# Reading a nanobody interface on an E. coli FimD/PapC domain

The target is a FimD/PapC C-terminal domain-containing protein from Escherichia coli, and the sequence here may cover just one domain of it.

Target sequence: VNVGNKAIITLIQKNGEPVQFGSVVTLDSENSINSSIVADQGQVYMSGLPEEDTLIAQWGEEASQKCKTNYKLQNKTAKFSELTLQCQ

The binder is a nanobody, numbered sequentially along its chain.

Starting nanobody: QVQLVESGGGLVQAGGSLRLSCTASGYSIRYSVMAWYRQAPGKERELVAAILVNGEPFYADSVKGRFTISRDNTKNTVSLQMDSLKPEDTAVYYCNAMRLLRDYGFPRMFWGQGTQVTVSS

Computed backbone of the complex, before any changes:
Amino acid sequence: VNVGNKAIITLIQKNGEPVQFGSVVTLDSENSINSSIVADQGQVYMSGLPEEDTLIAQWGEEASQKCKTNYKLQNKTAKFSELTLQCQ
Amino acid sequence: QVQLVESGGGLVQAGGSLRLSCTASGYSIRYSVMAWYRQAPGKERELVAAILVNGEPFYADSVKGRFTISRDNTKNTVSLQMDSLKPEDTAVYYCNAMRLLRDYGFPRMFWGQGTQVTVSS
Repeated sequence: VNVGNKAIITLIQKNGEPVQFGSVVTLDSENSINSSIVADQGQVYMSGLPEEDTLIAQWGEEASQKCKTNYKLQNKTAKFSELTLQCQ
Repeated sequence: QVQLVESGGGLVQAGGSLRLSCTASGYSIRYSVMAWYRQAPGKERELVAAILVNGEPFYADSVKGRFTISRDNTKNTVSLQMDSLKPEDTAVYYCNAMRLLRDYGFPRMFWGQGTQVTVSS
């Protein structure tokens, strides 16, 4: 079981705009403290990822300031993945 | 109740330095992403710097190389050292905590009341 995966993930909101710079990204799993910060154009670097999980992005407490997306890393021979996900 | 209290703001001339401090009470910051945001009149609030649970910092491009964020979990404090200050750094600076350690769902966010930084030319 590999949970050390790395990815650059581009997060796009339902309205087509990138997730806001400075948003905190974490995993939607009990007691997870894995996190990162969204940079320009919705792009976030994550490490320590399991092959499949749910990402949460949050930049405020209102429903319009947070979103979730599932991911699944497809290439088990590559240590580094690039994904674009719609975050809803 | 959780409180974040900022200190260290004030008036300073361009080129000068200030150190902001934010101390949490009623809450340990150990498992939080801590951040400083700022808001100038008529502008949207913007991220200045953040520091992850593991101590990794992130900076907005406009402050990179001039500002340094740090955390001290034993003192329950996050700090922002601001050097080479410019008039465009003038804003109210807010401390933010996002608690990651929780059962499920979206993390809770906590905000301080803000501290004014004014940089004169």

The site spans target strands carrying Val24, Thr26, Ile37, Ile56 and Gln58, along with nearby loops, including the stretch from Asp28 to Ile33. Nothing here is measured in a lab: the structures are computed, and each effect is judged by how a prediction model rates the interface. Each mutant adds one nanobody substitution to the best design so far, the incumbent.

## G105R

Predicted affinity decreases sharply with G105R. The CDR3 glycine only grazes target Asp28 and Ile56, and the arginine mutant has no reliable binding pose. Glycine may matter for its small size or for the backbone angles it allows.

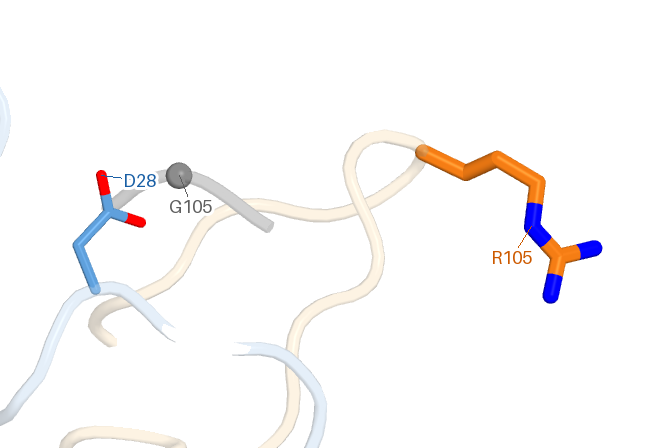
G105R laid onto the earlier design's pose near target Asp28, with the old side chain gray, the new one orange and target residues blue. Here and below, any dashes link polar atoms that lie close in one sampled model; some don't hold up in repeat predictions, and the text doesn't count them.

## F106T

F106T brings a large decrease in predicted affinity. This CDR3 phenylalanine lies against target Ile56, Gln58, Lys66, Cys67 and Lys68, and with threonine the model cannot place the nanobody confidently. A short, polar side chain probably cannot cover the same surface, which includes the greasy stems of the lysines.

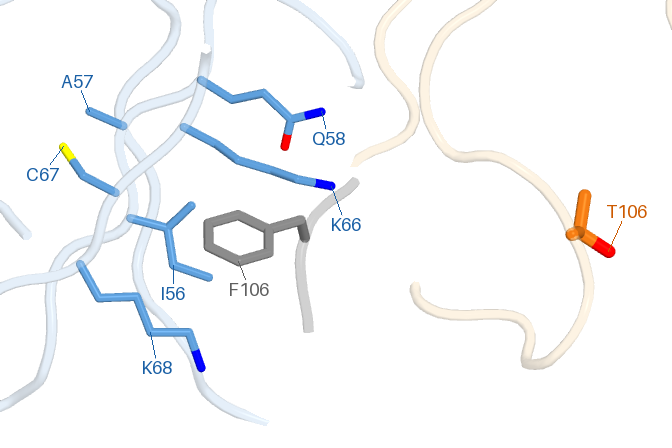
F106T laid onto the earlier design's pose, with target Ile56, Ala57, Gln58, Lys66, Cys67 and Lys68.

## L52I

With L52I in CDR2, predicted affinity decreases. Leucine rests on target Ser36 and Ile37, while the isoleucine mutant's pose is uncertain. Both are hydrophobic, but isoleucine branches closer to the backbone, so shape is the likely problem.

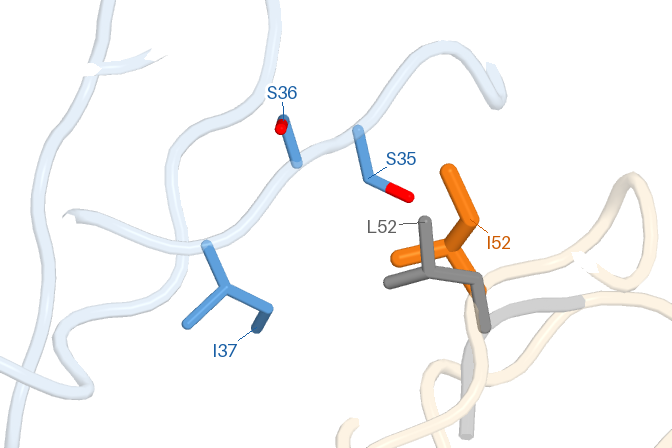
L52I beside target Ser35, Ser36 and Ile37.

## L100Q

Predicted affinity falls steeply when L100Q puts an amide in CDR3. Leucine packs against target Thr26 and Ile33, and glutamine leaves no dependable pose. A polar tip is plausibly a poor partner for their methyl groups.

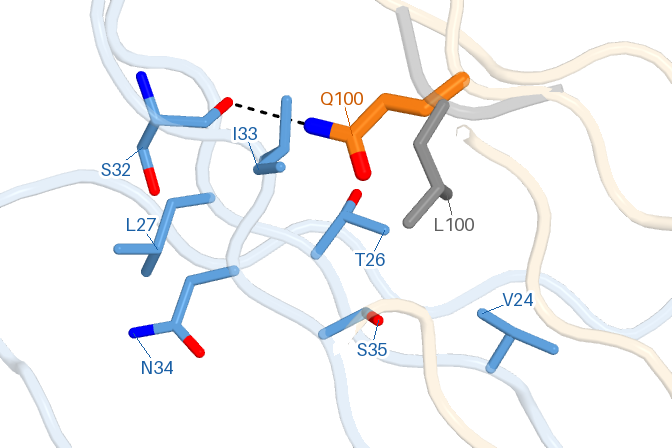
L100Q among target Val24, Thr26, Leu27 and Ser32 through Ser35.

## D103K

D103K increases predicted affinity. The CDR3 aspartate sits near target Glu30, putting negative charges close together. Lysine removes that pairing, and its backbone hydrogen bonds to the backbone of Glu30. No salt bridge appears, so relief from repulsion is a reasonable explanation. This mutant becomes the incumbent.

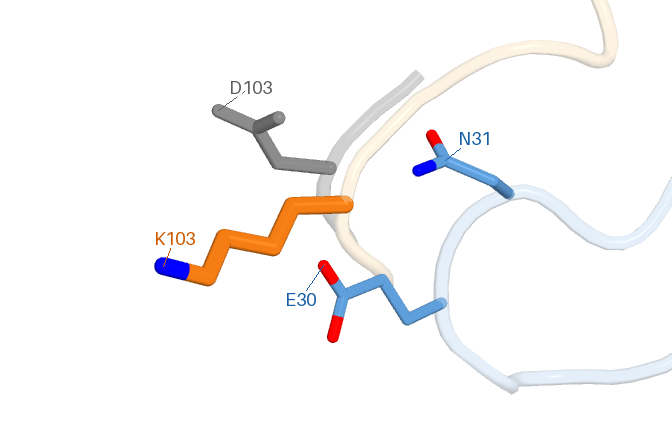
D103K next to target Glu30 and Asn31.

## V33Y

V33Y in CDR1 decreases predicted affinity. Valine touches target Val24; tyrosine keeps that contact and reaches Ile37 too. Nanobody Arg102 gains a hydrogen bond to target Thr26, but nanobody Tyr31 leaves target Ile33, and Arg102 and Gly105 lose backbone hydrogen bonds to target Asn31 and Asp28, respectively. The larger ring seems to win local packing by displacing its neighbors.

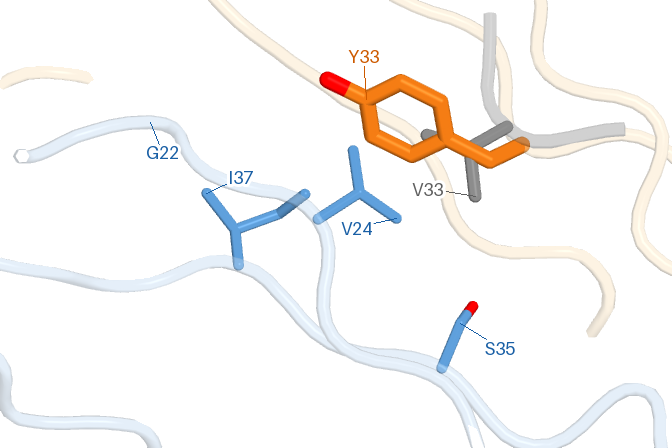
V33Y with target Gly22, Val24, Ser35 and Ile37.

## P107V

A large decrease in predicted affinity follows P107V. The CDR3 proline packs against target Thr26 and makes a backbone hydrogen bond to Gln58, whereas valine yields no convincing complex. Proline's ring restricts the backbone and may hold the loop in position for both contacts.

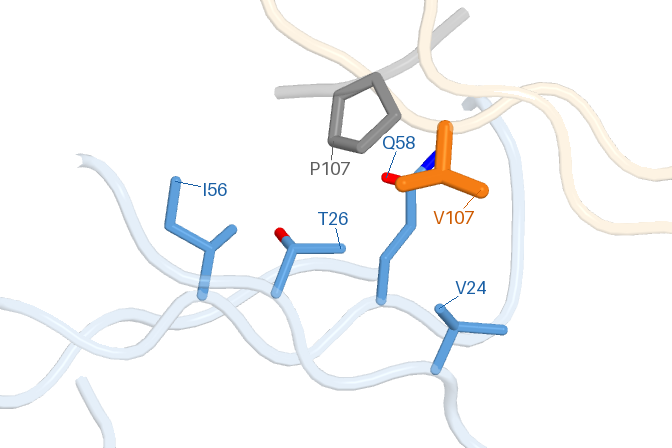
P107V with target Val24, Thr26, Ile56 and Gln58.

## Y104P

Y104P cuts predicted affinity heavily. In the incumbent this CDR3 tyrosine merely brushes target Asp28, yet the proline mutant has no settled pose. Lost packing hardly explains that. More likely, proline imposes a bend that the loop cannot accommodate here.

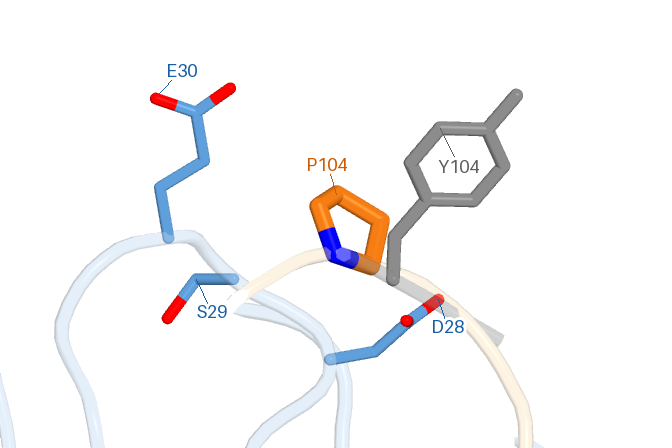
Y104P near target Asp28, Ser29 and Glu30.

## L100S

Predicted affinity decreases greatly with L100S. Leucine's packing against target Thr26 and Ile33 again gives way to an uncertain pose. Serine is much smaller than glutamine but also polar, suggesting that both lack the hydrophobic surface this spot needs.

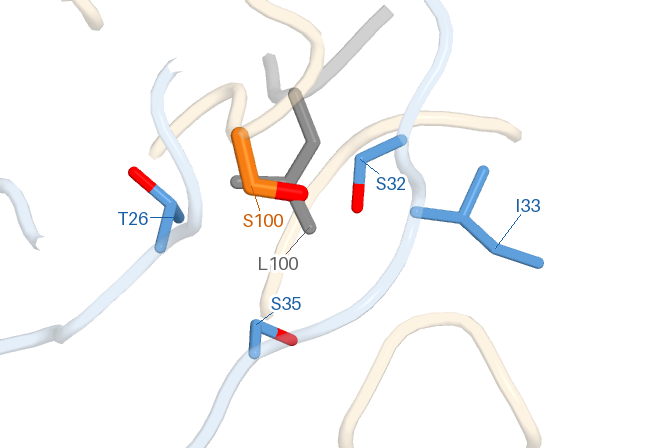
L100S with target Thr26, Ser32, Ile33 and Ser35.

## M98H

Predicted affinity increases with M98H in CDR3. Histidine packs against target Val24 and Gln58 just as methionine does, and nanobody Lys103 now packs against target Glu30. A compact, rigid ring may seat the loop better, though the contacts do not settle the cause. M98H joins D103K in the incumbent.

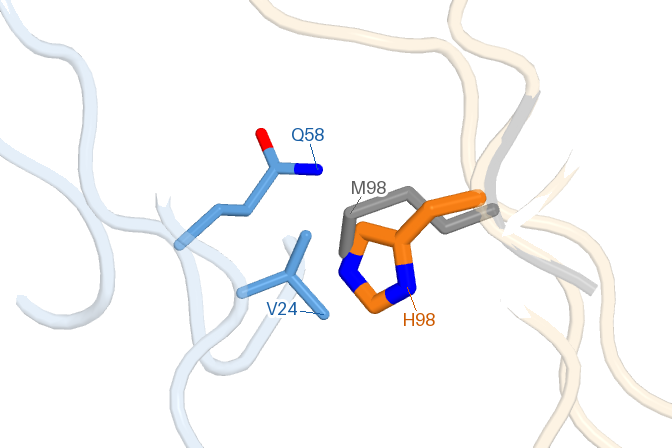
M98H beside target Val24 and Gln58.

## R99D

R99D also increases predicted affinity. Neither arginine nor aspartate at this CDR3 position keeps a steady contact with the target, but the neighbors rearrange. Nanobody Arg102 gains a hydrogen bond to the backbone of target Ser32, Lys103 takes over from Arg102 in pairing with the backbone of target Asn31, and Leu101 stops packing against Asn31. The benefit is probably indirect, through loop shape. The incumbent now carries D103K, M98H and R99D.

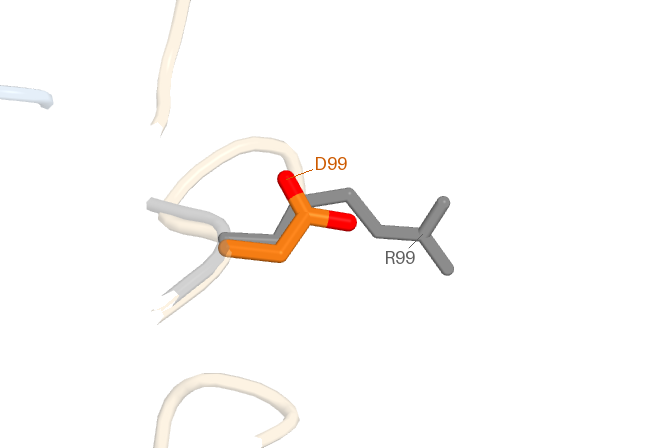
R99D, with no target residue close enough to draw.

## A50V

Predicted affinity decreases with A50V in CDR2. Alanine and valine both touch target Ile37, but with valine, nanobody Leu47 loses target Gly22, and nanobody Phe58 loses target Phe21 and Ala39. The added methyl groups may prop this side of the interface open.

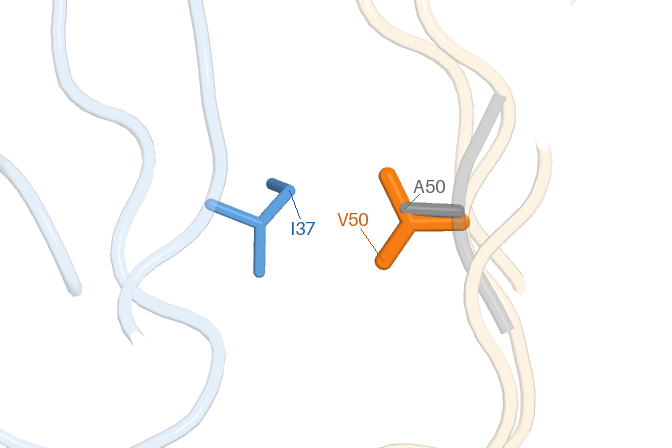
A50V against target Ile37.

## G105W

G105W produces a steep decrease in predicted affinity. In this incumbent the glycine backbone hydrogen bonds to target Asp28, while tryptophan finds no lasting contact. Hydrogen bonds from nanobody His98 to target Gln58 and from Arg102 to the target's Ser32 backbone disappear, as does Lys103's packing against target Glu30. As with arginine, a bulky replacement appears to disturb the loop.

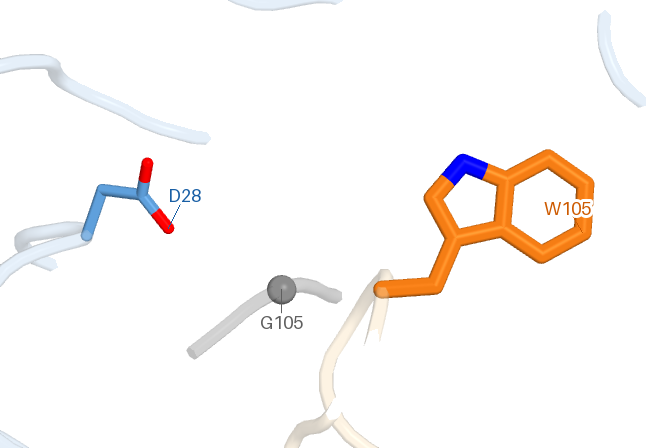
G105W near target Asp28.

## H98Y

With H98Y, predicted affinity decreases sharply. Tyrosine preserves the incumbent histidine's packing against target Val24 and Gln58, and its hydrogen bond to Gln58. The losses lie further along CDR3: Lys103 gives up target Glu30 and Asn31, and Tyr104 leaves target Ser29. A ring larger than histidine's may shift the loop even while its own contacts survive.

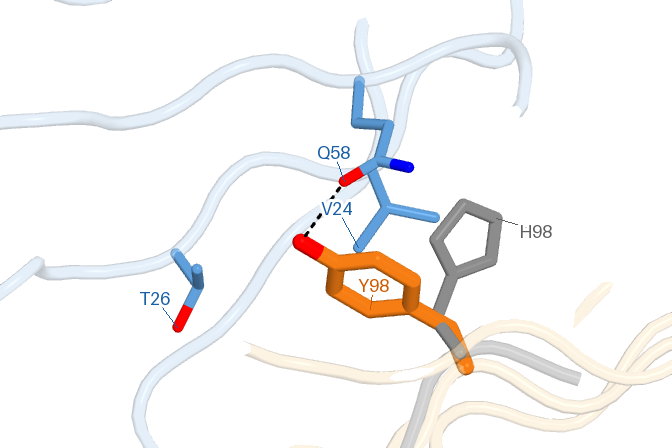
H98Y with target Val24, Thr26 and Gln58.

## Y104N

Y104N leaves predicted affinity essentially unchanged. Tyrosine by now packs against target Ser29 and Glu30, whereas asparagine makes no persistent contact. Nanobody Arg102 loses its hydrogen bonds to the target's Leu27 and Ser32 backbone, and Lys103 its packing against target Glu30. In exchange, Lys103 bonds to the Ser32 backbone, and Gly105's backbone to target Lys68. The ring looks dispensable, which supports a backbone explanation for Y104P. The incumbent keeps tyrosine.

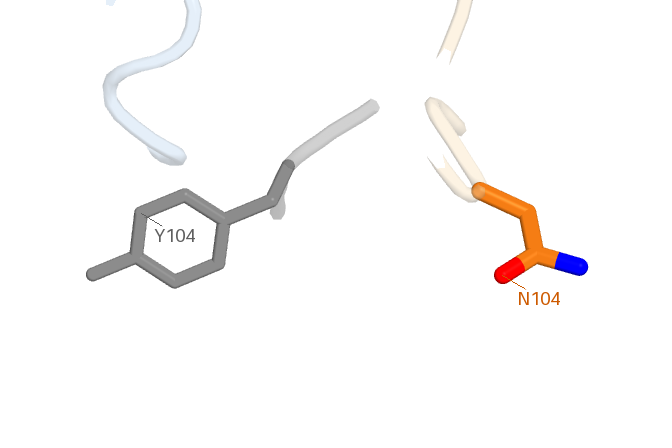
Y104N with the old binder laid onto the new pose and no target residue close enough to draw.

## K103R

Predicted affinity holds about level with K103R. Like lysine, arginine packs against target Glu30 and pairs backbone to backbone with Asn31, and it adds a salt bridge to Glu30. That the bridge brings no clear gain fits the idea that removing aspartate's negative charge is what counts. Lysine stays.

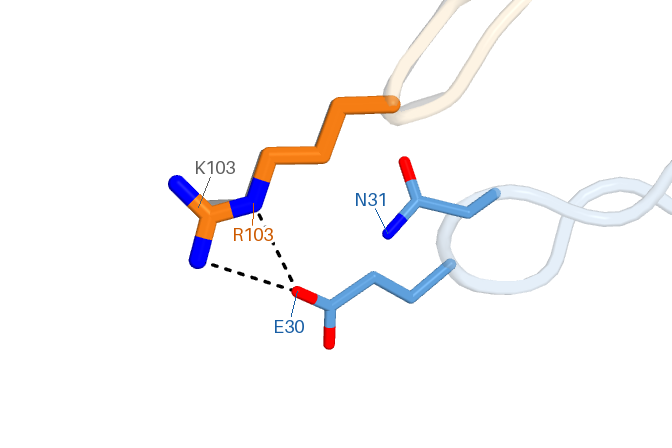
K103R next to target Glu30 and Asn31.

## L100F

L100F decreases predicted affinity by a wide margin. Where leucine nestles against target Thr26 and Ile33, phenylalanine gives no trustworthy pose. Taken with glutamine and serine, this suggests that hydrophobicity alone is not enough, and that leucine's size and shape matter too.

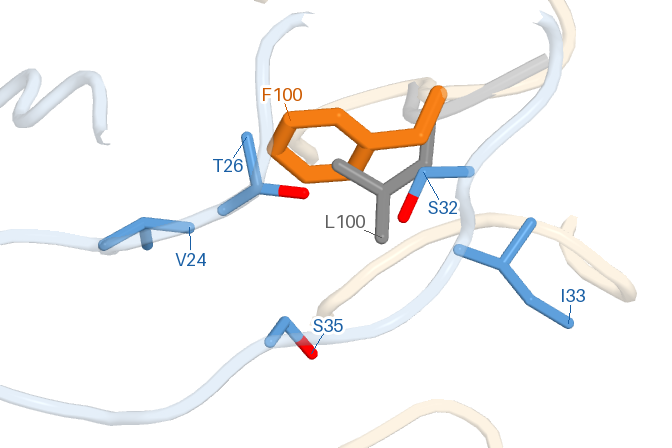
L100F laid onto the earlier design's pose, with target Val24, Thr26, Ser32, Ile33 and Ser35.

## The resulting design

The best design combines M98H, R99D and D103K, all in CDR3. Its interface is modelled with confidence, and its predicted affinity is far higher than the starting nanobody's.

Final nanobody: QVQLVESGGGLVQAGGSLRLSCTASGYSIRYSVMAWYRQAPGKERELVAAILVNGEPFYADSVKGRFTISRDNTKNTVSLQMDSLKPEDTAVYYCNAHDLLRKYGFPRMFWGQGTQVTVSS

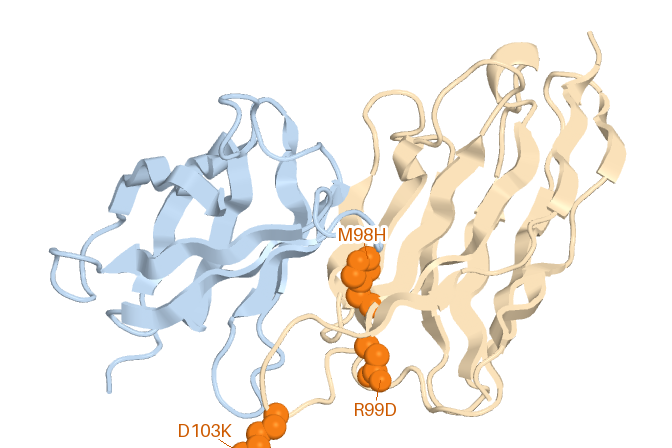
The whole final complex, with the target pale blue, the binder pale orange and side chains that differ from the start as orange spheres.

## What this target wants from a binder

The predictions favor a closely fitted CDR3. Its main packing comes from Leu100 on target Thr26 and Ile33, and from the broad ring of Phe106 on target Ile56 and Lys66 through Lys68. Nanobody Gly105 and Pro107 appear to shape the loop while bonding to target Asp28 and Gln58. At position 98, facing target Val24 and Gln58, histidine is preferred to methionine or tyrosine.

Near target Glu30, the models favor a positive side chain at nanobody position 103, either lysine or arginine. Aspartate beats arginine at 99 without a steady contact of its own, and 104 tolerates tyrosine or asparagine. Outside CDR3, they favor modest hydrophobic residues: nanobody Val33 against target Val24, and Ala50 and Leu52 against target Ile37.

The changes to avoid, by these predictions, are extra bulk at nanobody positions 33, 50 and 105, polar or aromatic replacements at 100, a small polar residue at 106, isoleucine at 52, negative charge at 103, proline at 104 and valine in place of Pro107.